A phenylalanine on a loop of the endoribonuclease YbeY, from Candidatus Uhrbacteria, is the centerpiece of this binding site. All three CDR loops of the starting nanobody gather around its ring. Every structure here is a prediction, and each reported effect rests on a computed assessment of the interface rather than on an experiment.

Target sequence: MLKADWSNSPLSEKSQMEILREVSLILKIKKDLLVSLAFVSPAIIKKLNGNYRGKDKVTDVLSFPFINVDNLVGEVLVCLEQAKKQAEEFQHSLEEEITILLVHGLIHLFGFDHLKKLEAEKMFALQKKVLKKLDIDWEIPEAG

Starting nanobody: EVQLVESGGGLVQAGGSLRLSCVASGIVDGDFETAWYRQPPGNERDWVATILITRTAYADSVKGRFTVSRDNAKNTLYLQMNSLEPEDTATYYCWDNRNRIWGQGTLVTVSS

Co-folded model of the target and the binder:
């Protein structure tokens, strides 16, 4: 079961628990694993995107896997302001957009540790399954 | 080249305190994901504490007793160990997650 330490989360505790539960089930997580989930400003995520990805621009979510620790998976950072813009653009609630980004970041986090050959189509299929369980109809991006 | 050098180990009485340092050379600005591990005599290396980007995380056995911190200007990771117990006796290593390297270790012996 994924367990999380949350920083600056706008989600209810119920929503937080539901996201962790459904991601744990689809990834078949059998033991307690800790993840750090944080909501950060555009300035912070832009700096991190530049430092770690070489891209000096705001992004919506970044995943930072931590290797060589049995029970600590890593960290997922969401830019709340970018999520607000995307929720308006895609015409769904902020809570839905945040959930989409968190599920994406969590699945991506596991792809670095033991799913090294995970292809984008497989990752998106997992993401769609989790989101459906969370009552979110999400369309897999066709353009990549 | 990235290198990690631990220091500050030694002999300490149970109930005492010790501060370990891990000095990093060649680390690029913004590398904050570092950790302390320990290897008790005759045992495997165990996780102790990690500095992540937005928080710190601790093994249950050291919560409330150990504090990890980082001085970015000096590229130094610290482990403040309080209320030491004989079970804390181990060689302590630092780990840099981005470059996937270990330091050489520093020995801590806690006597009763």
């Amino acid at each position: 079961m994924l367990k999380a330490d949350w920083s600056n989360s706008p989600l209810s505790e119920k929503s937080q628990m539901e996201i962790l539960r459904e991601v744990s089930l689809i990834l078949k997580i059998k033991k307690d694993l800790l993840v750090s989930l944080a909501f950060v400003s555009p300035a912070i995520i832009k700096k991190l995107n530049g430092n770690y990805r070489g891209k000096d621009k705001v992004t919506d979510v970044l995943s930072f896997p931590f290797i060589n620790v049995d029970n600590l998976v890593g960290e997922v950072l969401v830019c709340l302001e970018q999520a607000k813009k995307q929720a308006e653009e895609f015409q769904h609630s902020l809570e839905e957009e945040i959930t989409i980004l968190l599920v994406h970041g969590l699945i991506h986090l596991f792809g670095f540790d033991h799913l090294k050959k995970l292809e984008a189509e497989k990752m998106f299929a997992l993401q769609k399954k989790v989101l459906k369980k969370l009552d979110i109809d999400w369309e897999i991006p066709e353009a990549g | 080249e990235v290198q990690l050098v631990e220091s500050g180990g030694g002999l300490v009485q149970a109930g005492g305190s010790l501060r370990l340092s891990c000095v990093a050379s060649g680390i690029v600005d913004g590398d904050f994901e570092t950790a302390w591990y320990r290897q008790p005599p005759g045992n495997e290396r165990d996780w102790v504490a990690t500095i992540l980007i937005t928080r710190t995380a601790y093994a249950d056995s050291v919560k409330g007793r150990f504090t990890v911190s980082r001085d970015n200007a000096k590229n130094t990771l610290y482990l403040q160990m309080n209320s030491l117990e004989p079970e804390d006796t181990a060689t302590y290593y630092c780990w840099d997650n981005r470059n996937r390297i270990w330091g050489q270790g520093t020995l801590v012996t806690v006597s009763s």

Residues are numbered sequentially along each chain, not by an antibody scheme. The phenylalanine is target F66. All mutations are in the binder, and each variant is built on and compared with the current lead, initially the starting nanobody.

## Variant 1: D31I/T50V

Binder D31, in CDR1, grazes target Y52, while T50, in CDR2, rests against target F66 and L72. The pair of mutations is predicted to stabilize the complex and becomes the current lead. I31 packs against target L48 and makes a backbone hydrogen bond to Y52, and V50 keeps the threonine's partners. Both put nonpolar side chains against nonpolar surface, so either may be responsible.

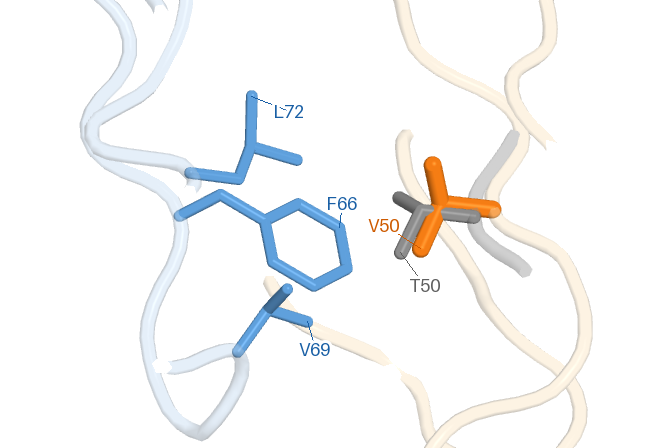
T50V beside target F66, V69 and L72, with the old side chain in gray, the new one in orange and target residues in blue. Only one of the repeated predictions is pictured each time, with dashes for its possible hydrogen bonds; a bond that most other predictions lack is treated as absent in the text.

## Variant 2: E33P/W95F

In CDR1, E33 lies against target F66, near the like charge of target E75. In CDR3, W95 contacts target F66, I67 and N68. Predicted binding is reduced. P33 has no lasting contact, and the smaller ring of F95 only brushes I67 and N68. Both positions give up packing on F66, a plausible cause.

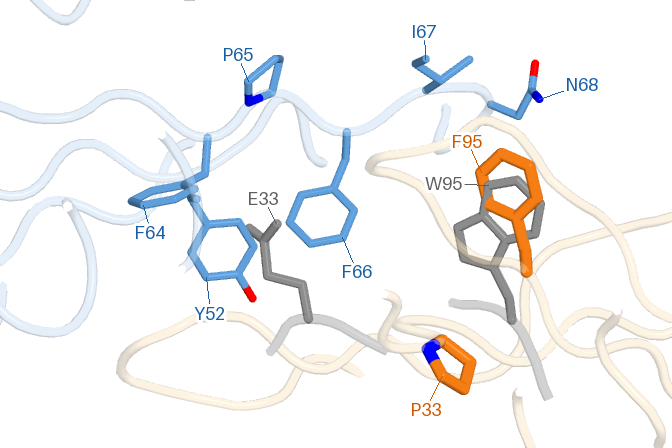
E33P and W95F near target F66, I67 and N68.

## Variant 3: A57Y

A57, in CDR2, makes no consistent contact with the target. Tyrosine here is predicted to stabilize the complex greatly, and it is carried forward. Y57 packs against target D5, L34 and L72 and hydrogen-bonds to D5. The ring probably helps by covering two leucines that alanine is too short to reach.

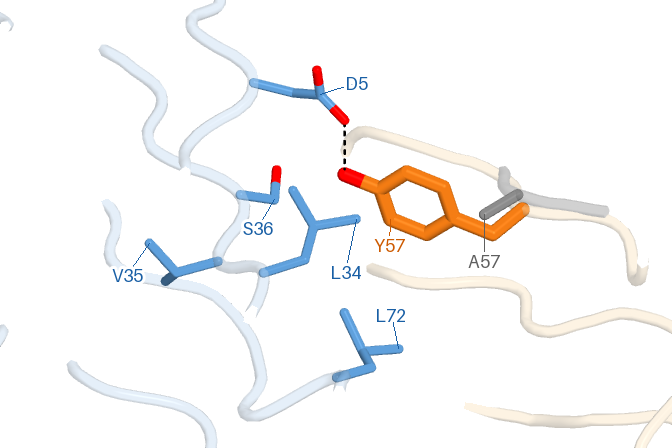
A57Y with target D5, L34 and L72.

## Variant 4: A35T/Y57F

A35, in CDR1, sits against target F66, and Y57 has the contacts just described. Together these mutations are predicted to be very harmful. F57 keeps the packing but cannot hydrogen-bond to target D5, while T35 hardly contacts F66. The cost could come from the missing hydroxyl, or from a branched side chain fitting poorly where alanine sits.

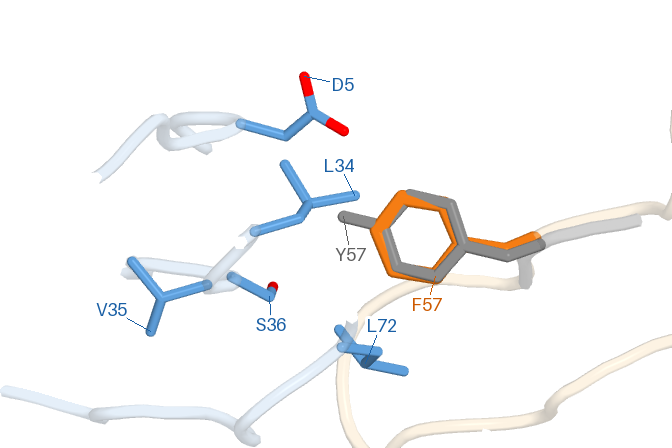
Y57F with target D5, L34 and L72.

## Variant 5: T34Q/A35E

Binder T34, in CDR1, only skims target F66, whereas A35 packs directly against it. Predicted binding is sharply reduced. The model finds no reliable placement for the binder, so the new contacts are unknown. A larger, charged residue beside the F66 ring is a reasonable suspect, although T34Q cannot be excluded.

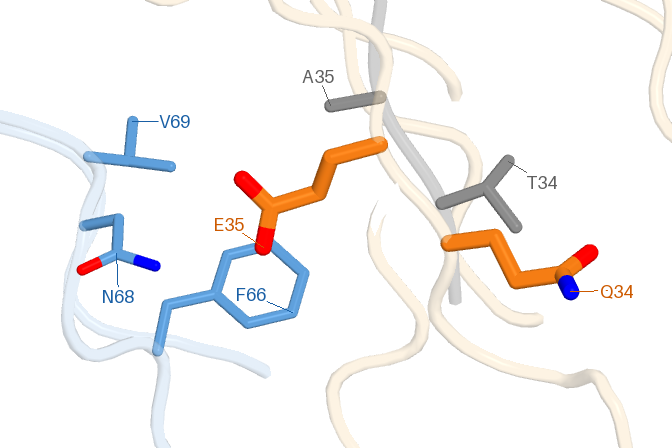
T34Q and A35E near target F66, N68 and V69.

## Variant 6: E33D/N97L

In the current lead, E33 contacts target F64 and F66. N97, in CDR3, touches F66 and hydrogen-bonds to the backbone of target P65 and I67. The variant is predicted to destabilize the complex. D33 loses the packing yet stays close to the negative charge of target E75. L97 still meets F66 but makes neither hydrogen bond. Either loss could matter.

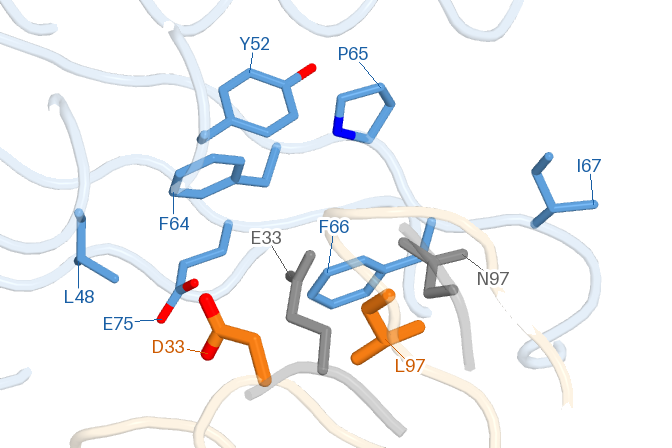
E33D and N97L among target F64, P65, F66, I67 and E75.

## Variant 7: D29P/T34R

D29, in CDR1, rests on target N51, and T34 is at the fringe of target F66. Predicted binding is improved, making this the current lead. P29 has no persistent contact, R34 merely grazes F66, and binder F32 loses its packing on target L48 and Y52. The contacts do not explain the gain; an effect on the shape of CDR1 is one possibility.

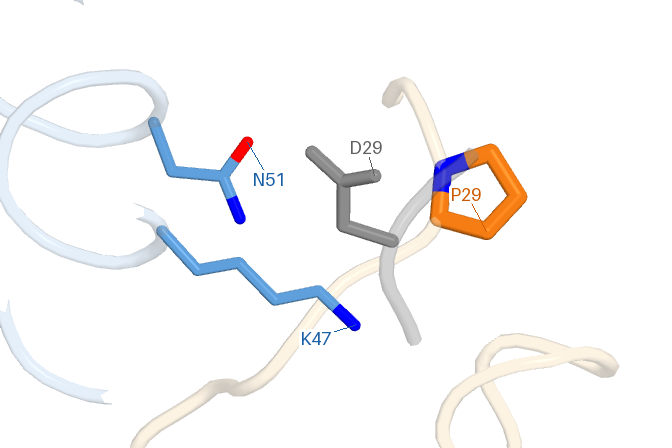
D29P near target K47 and N51.

## Variant 8: N97L

This time N97, with its hydrogen bonds to the backbone of target P65 and I67, is changed alone. The mutation is predicted to be harmful. Leucine keeps contact with target F66, but the binder shifts, and its E33 and A35 come away from that ring. The asparagine amide probably holds the target loop in register, which a hydrocarbon side chain cannot do.

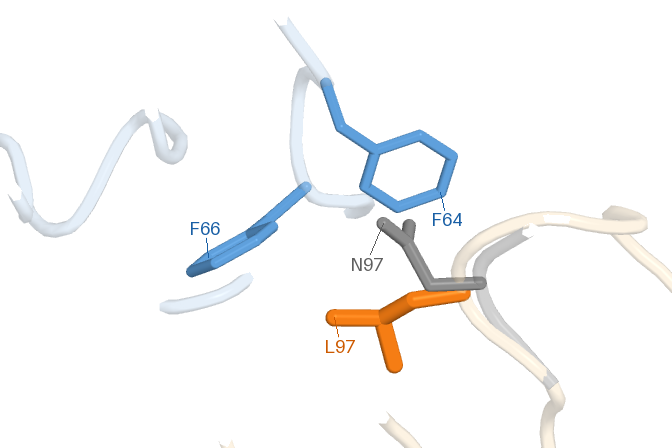
N97L near target F64 and F66, with the old binder overlaid on the new pose.

## Variant 9: T54E/R100M

T54, in CDR2, packs against target A38 and E75 and hydrogen-bonds to E75 through both side chain and backbone. R100, in CDR3, leans on target I67. Predicted binding is reduced. E54 contacts target A38 and V40 but retains only the backbone bond to E75, while M100 still meets I67. An acid may be unwelcome near E75, though removing the arginine could also contribute.

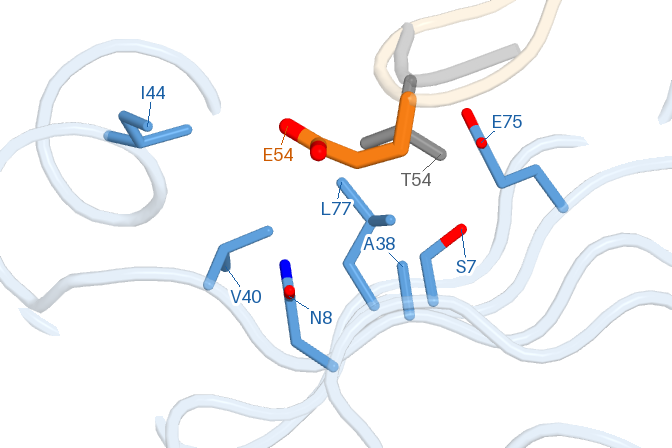
T54E with target A38, V40 and E75.

## Variant 10: F32D/Y57R

F32, in CDR1, lightly touches target Y52, and Y57 spans target D5, L34 and L72. This combination is predicted to destabilize the complex. D32 remains peripheral. R57 forms a salt bridge with D5 and keeps L34, but loses L72. An exposed ion pair may be poor compensation for aromatic packing, although the share due to F32D is unknown.

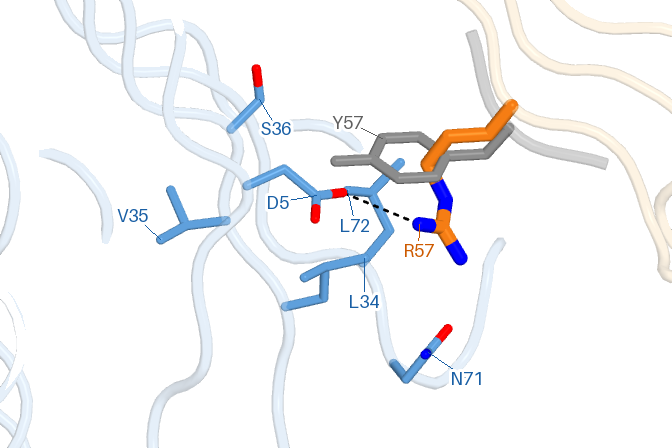
Y57R with target D5, L34 and L72.

## Variant 11: I53N/N97E

I53, in CDR2, lies against target L48 and L77, with a backbone hydrogen bond to target E75. N97 bonds to the backbone of target P65 and I67. Predicted binding is greatly reduced. N53 adds a hydrogen bond to E75 but loses L77, and E97 loses the bond to P65. Likely costs are a polar group among leucines and a carboxylate that cannot donate hydrogen bonds as an amide does.

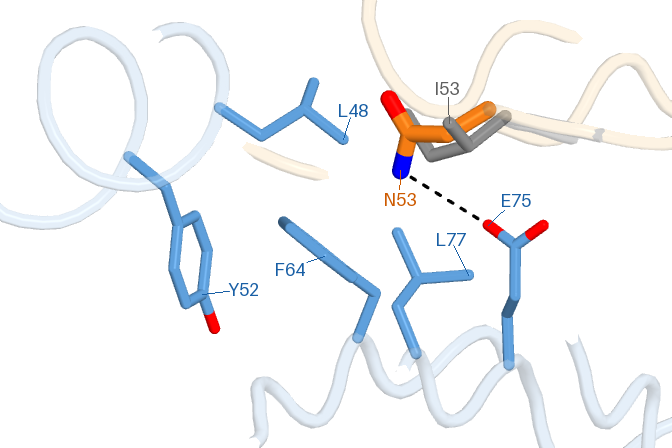
I53N with target L48, E75 and L77.

## Variant 12: L52Y/R55N

Both positions are in CDR2. Binder L52 contacts target F66, L72 and E75, while R55 packs on target D5 and hydrogen-bonds to S7 and the backbone of W6. The changes are predicted to be harmful. The new tyrosine reaches target S36 and bonds to the backbone of G74, but gives up L72. N55 makes only glancing contacts, so its shorter reach may be part of the problem.

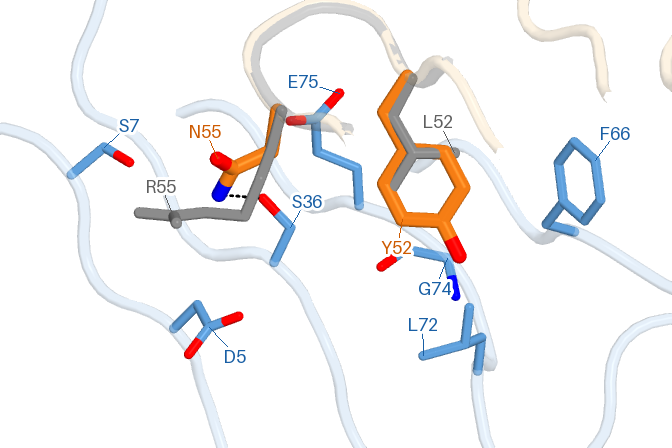
L52Y and R55N with target D5, S7, S36, F66, L72 and G74.

## Variant 13: Y57N/R98Y

Y57 covers target D5, L34 and L72. R98, in CDR3, packs on target Y52 and hydrogen-bonds to the backbone of target N51. The variant is predicted to destabilize the complex severely. N57 scarcely reaches D5 and L34, and Y98 keeps the packing without the hydrogen bond. Two separate edges of the interface lose contacts, which may explain the size of the effect.

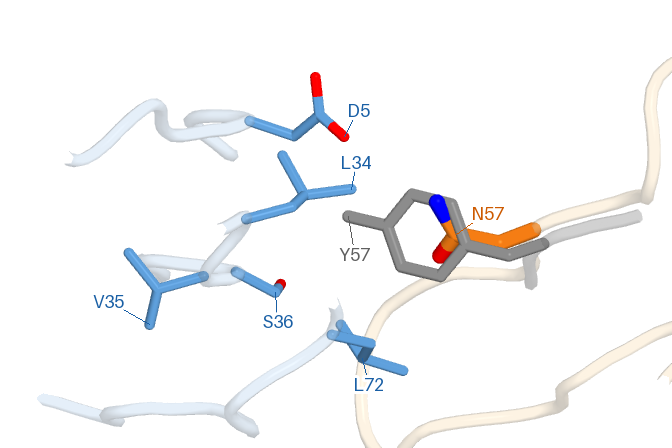
Y57N with target D5, L34 and L72.

## Variant 14: T54I/Y57F

The hydroxyls of T54 and Y57 hydrogen-bond to target E75 and D5, respectively. Removing both is predicted to be harmless, with no real gain, so the current lead stays. I54 keeps the backbone bond to E75 and adds packing on target L77, while F57 preserves the ring contacts. Neither hydroxyl appears essential. This casts suspicion on A35T in variant 4, although I54 might be offsetting a loss at position 57.

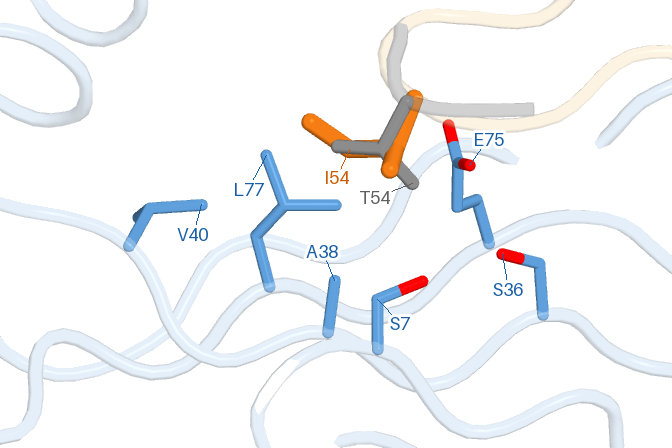
T54I with target A38, E75 and L77.

## Variant 15: E33K

E33 packs on target F66 while lying near the negative charge of target E75. With the charge reversed, predicted binding is reduced. K33 contacts target Y52, F64 and F66, but forms no salt bridge with E75, and binder T54 loses its packing on that glutamate. The contacts offer no clear explanation, and they show that relieving an apparent repulsion need not help.

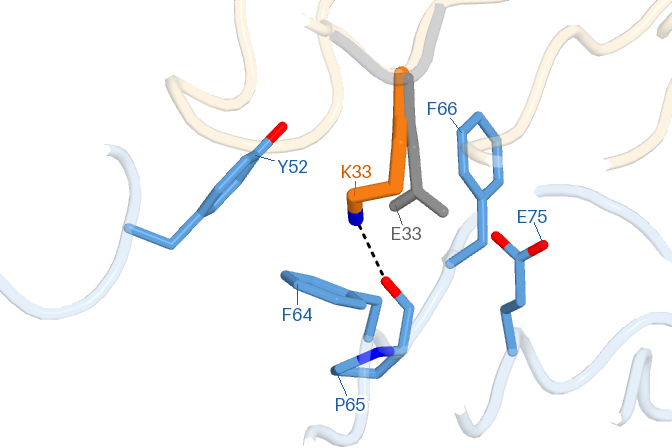
E33K with target Y52, F64, F66 and E75.

## Variant 16: Y57G

Y57 hydrogen-bonds to target D5 and lies across target L34 and L72. Deleting its side chain is predicted to destabilize the complex. G57 makes no regular contact, and binder A35 also loses its packing on target F66. This mirrors variant 3 and supports the view that the ring does useful work.

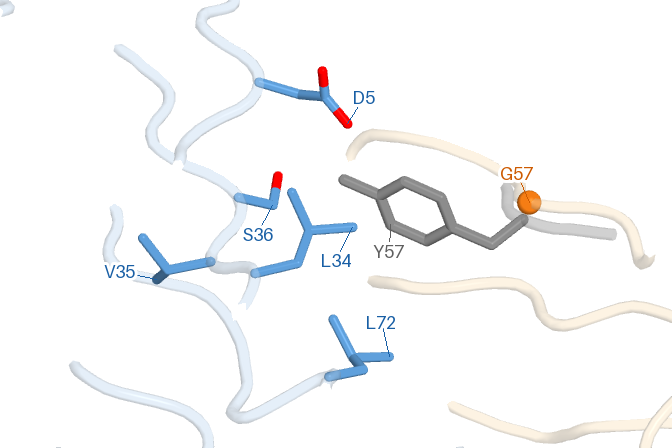
Y57G with target D5, L34 and L72.

## Variant 17: R55K

R55 lies along the target strand formed by D5, W6 and S7. Predicted binding is essentially unchanged with lysine, and the current lead is retained. K55 packs on target D5 and S36 and hydrogen-bonds to S7, S36 and the D5 backbone. Either long, basic side chain seems able to serve this polar patch.

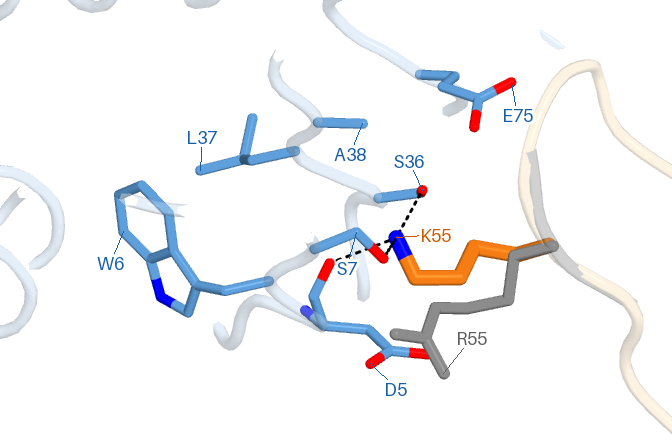
R55K with target D5, W6, S7 and S36.

## Variant 18: T54D/R55K

T54 hydrogen-bonds to target E75, and R55 to target S7 and the W6 backbone. The pair is predicted to be harmful. K55 behaves as before. D54 gains a hydrogen bond to S7 but loses the side-chain bond to E75 and places a negative charge beside it. Since R55K alone has little effect, T54D is the likely cause, consistent with the result for glutamate here.

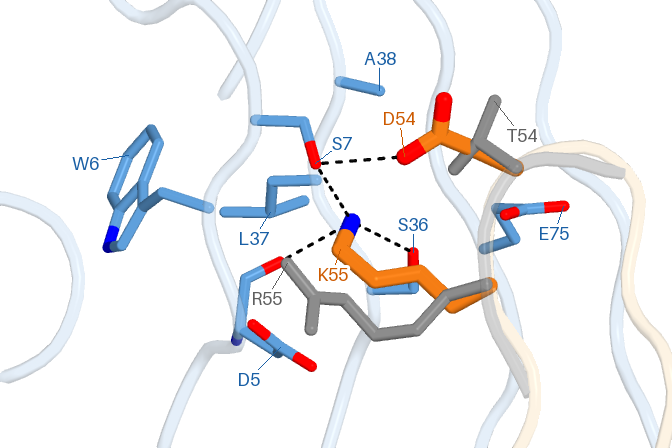
T54D and R55K with target D5, S7, S36, A38 and E75.

## What the target wants

The best design is variant 7, which carries D29P/D31I/T34R/T50V/A57Y. Its predicted binding is much improved over the start, and its interface is modelled with confidence.

Final nanobody: EVQLVESGGGLVQAGGSLRLSCVASGIVPGIFERAWYRQPPGNERDWVAVILITRTYYADSVKGRFTVSRDNAKNTLYLQMNSLEPEDTATYYCWDNRNRIWGQGTLVTVSS

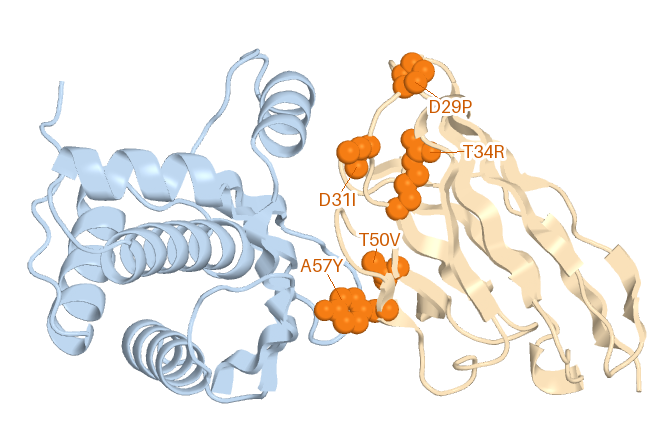
The final complex, with the target in pale blue, the binder in pale orange and side chains that differ from the start as orange spheres.

The predictions favor a close fit around target F66, supplied by binder E33, A35, V50, L52, W95 and N97. The case is clearest for asparagine at 97, which bonds to the loop backbone, and for glutamate at 33, which outperforms lysine. Paired mutations also suggest keeping position 35 small, leucine at 52 and tryptophan at 95.

Away from F66, the predictions favor an aromatic ring at binder position 57 over target L34 and L72, and a long, basic residue at 55 along the D5 strand. With less certainty, they favor nonpolar residues at 31 and 53 against target L48, an uncharged, branched residue at 54, and arginine at 98 beside target N51 and Y52.

The changes they disfavor are acids at binder position 54 beside target E75, larger side chains at 35, loss of the ring at 57, and replacement of the amide at 97.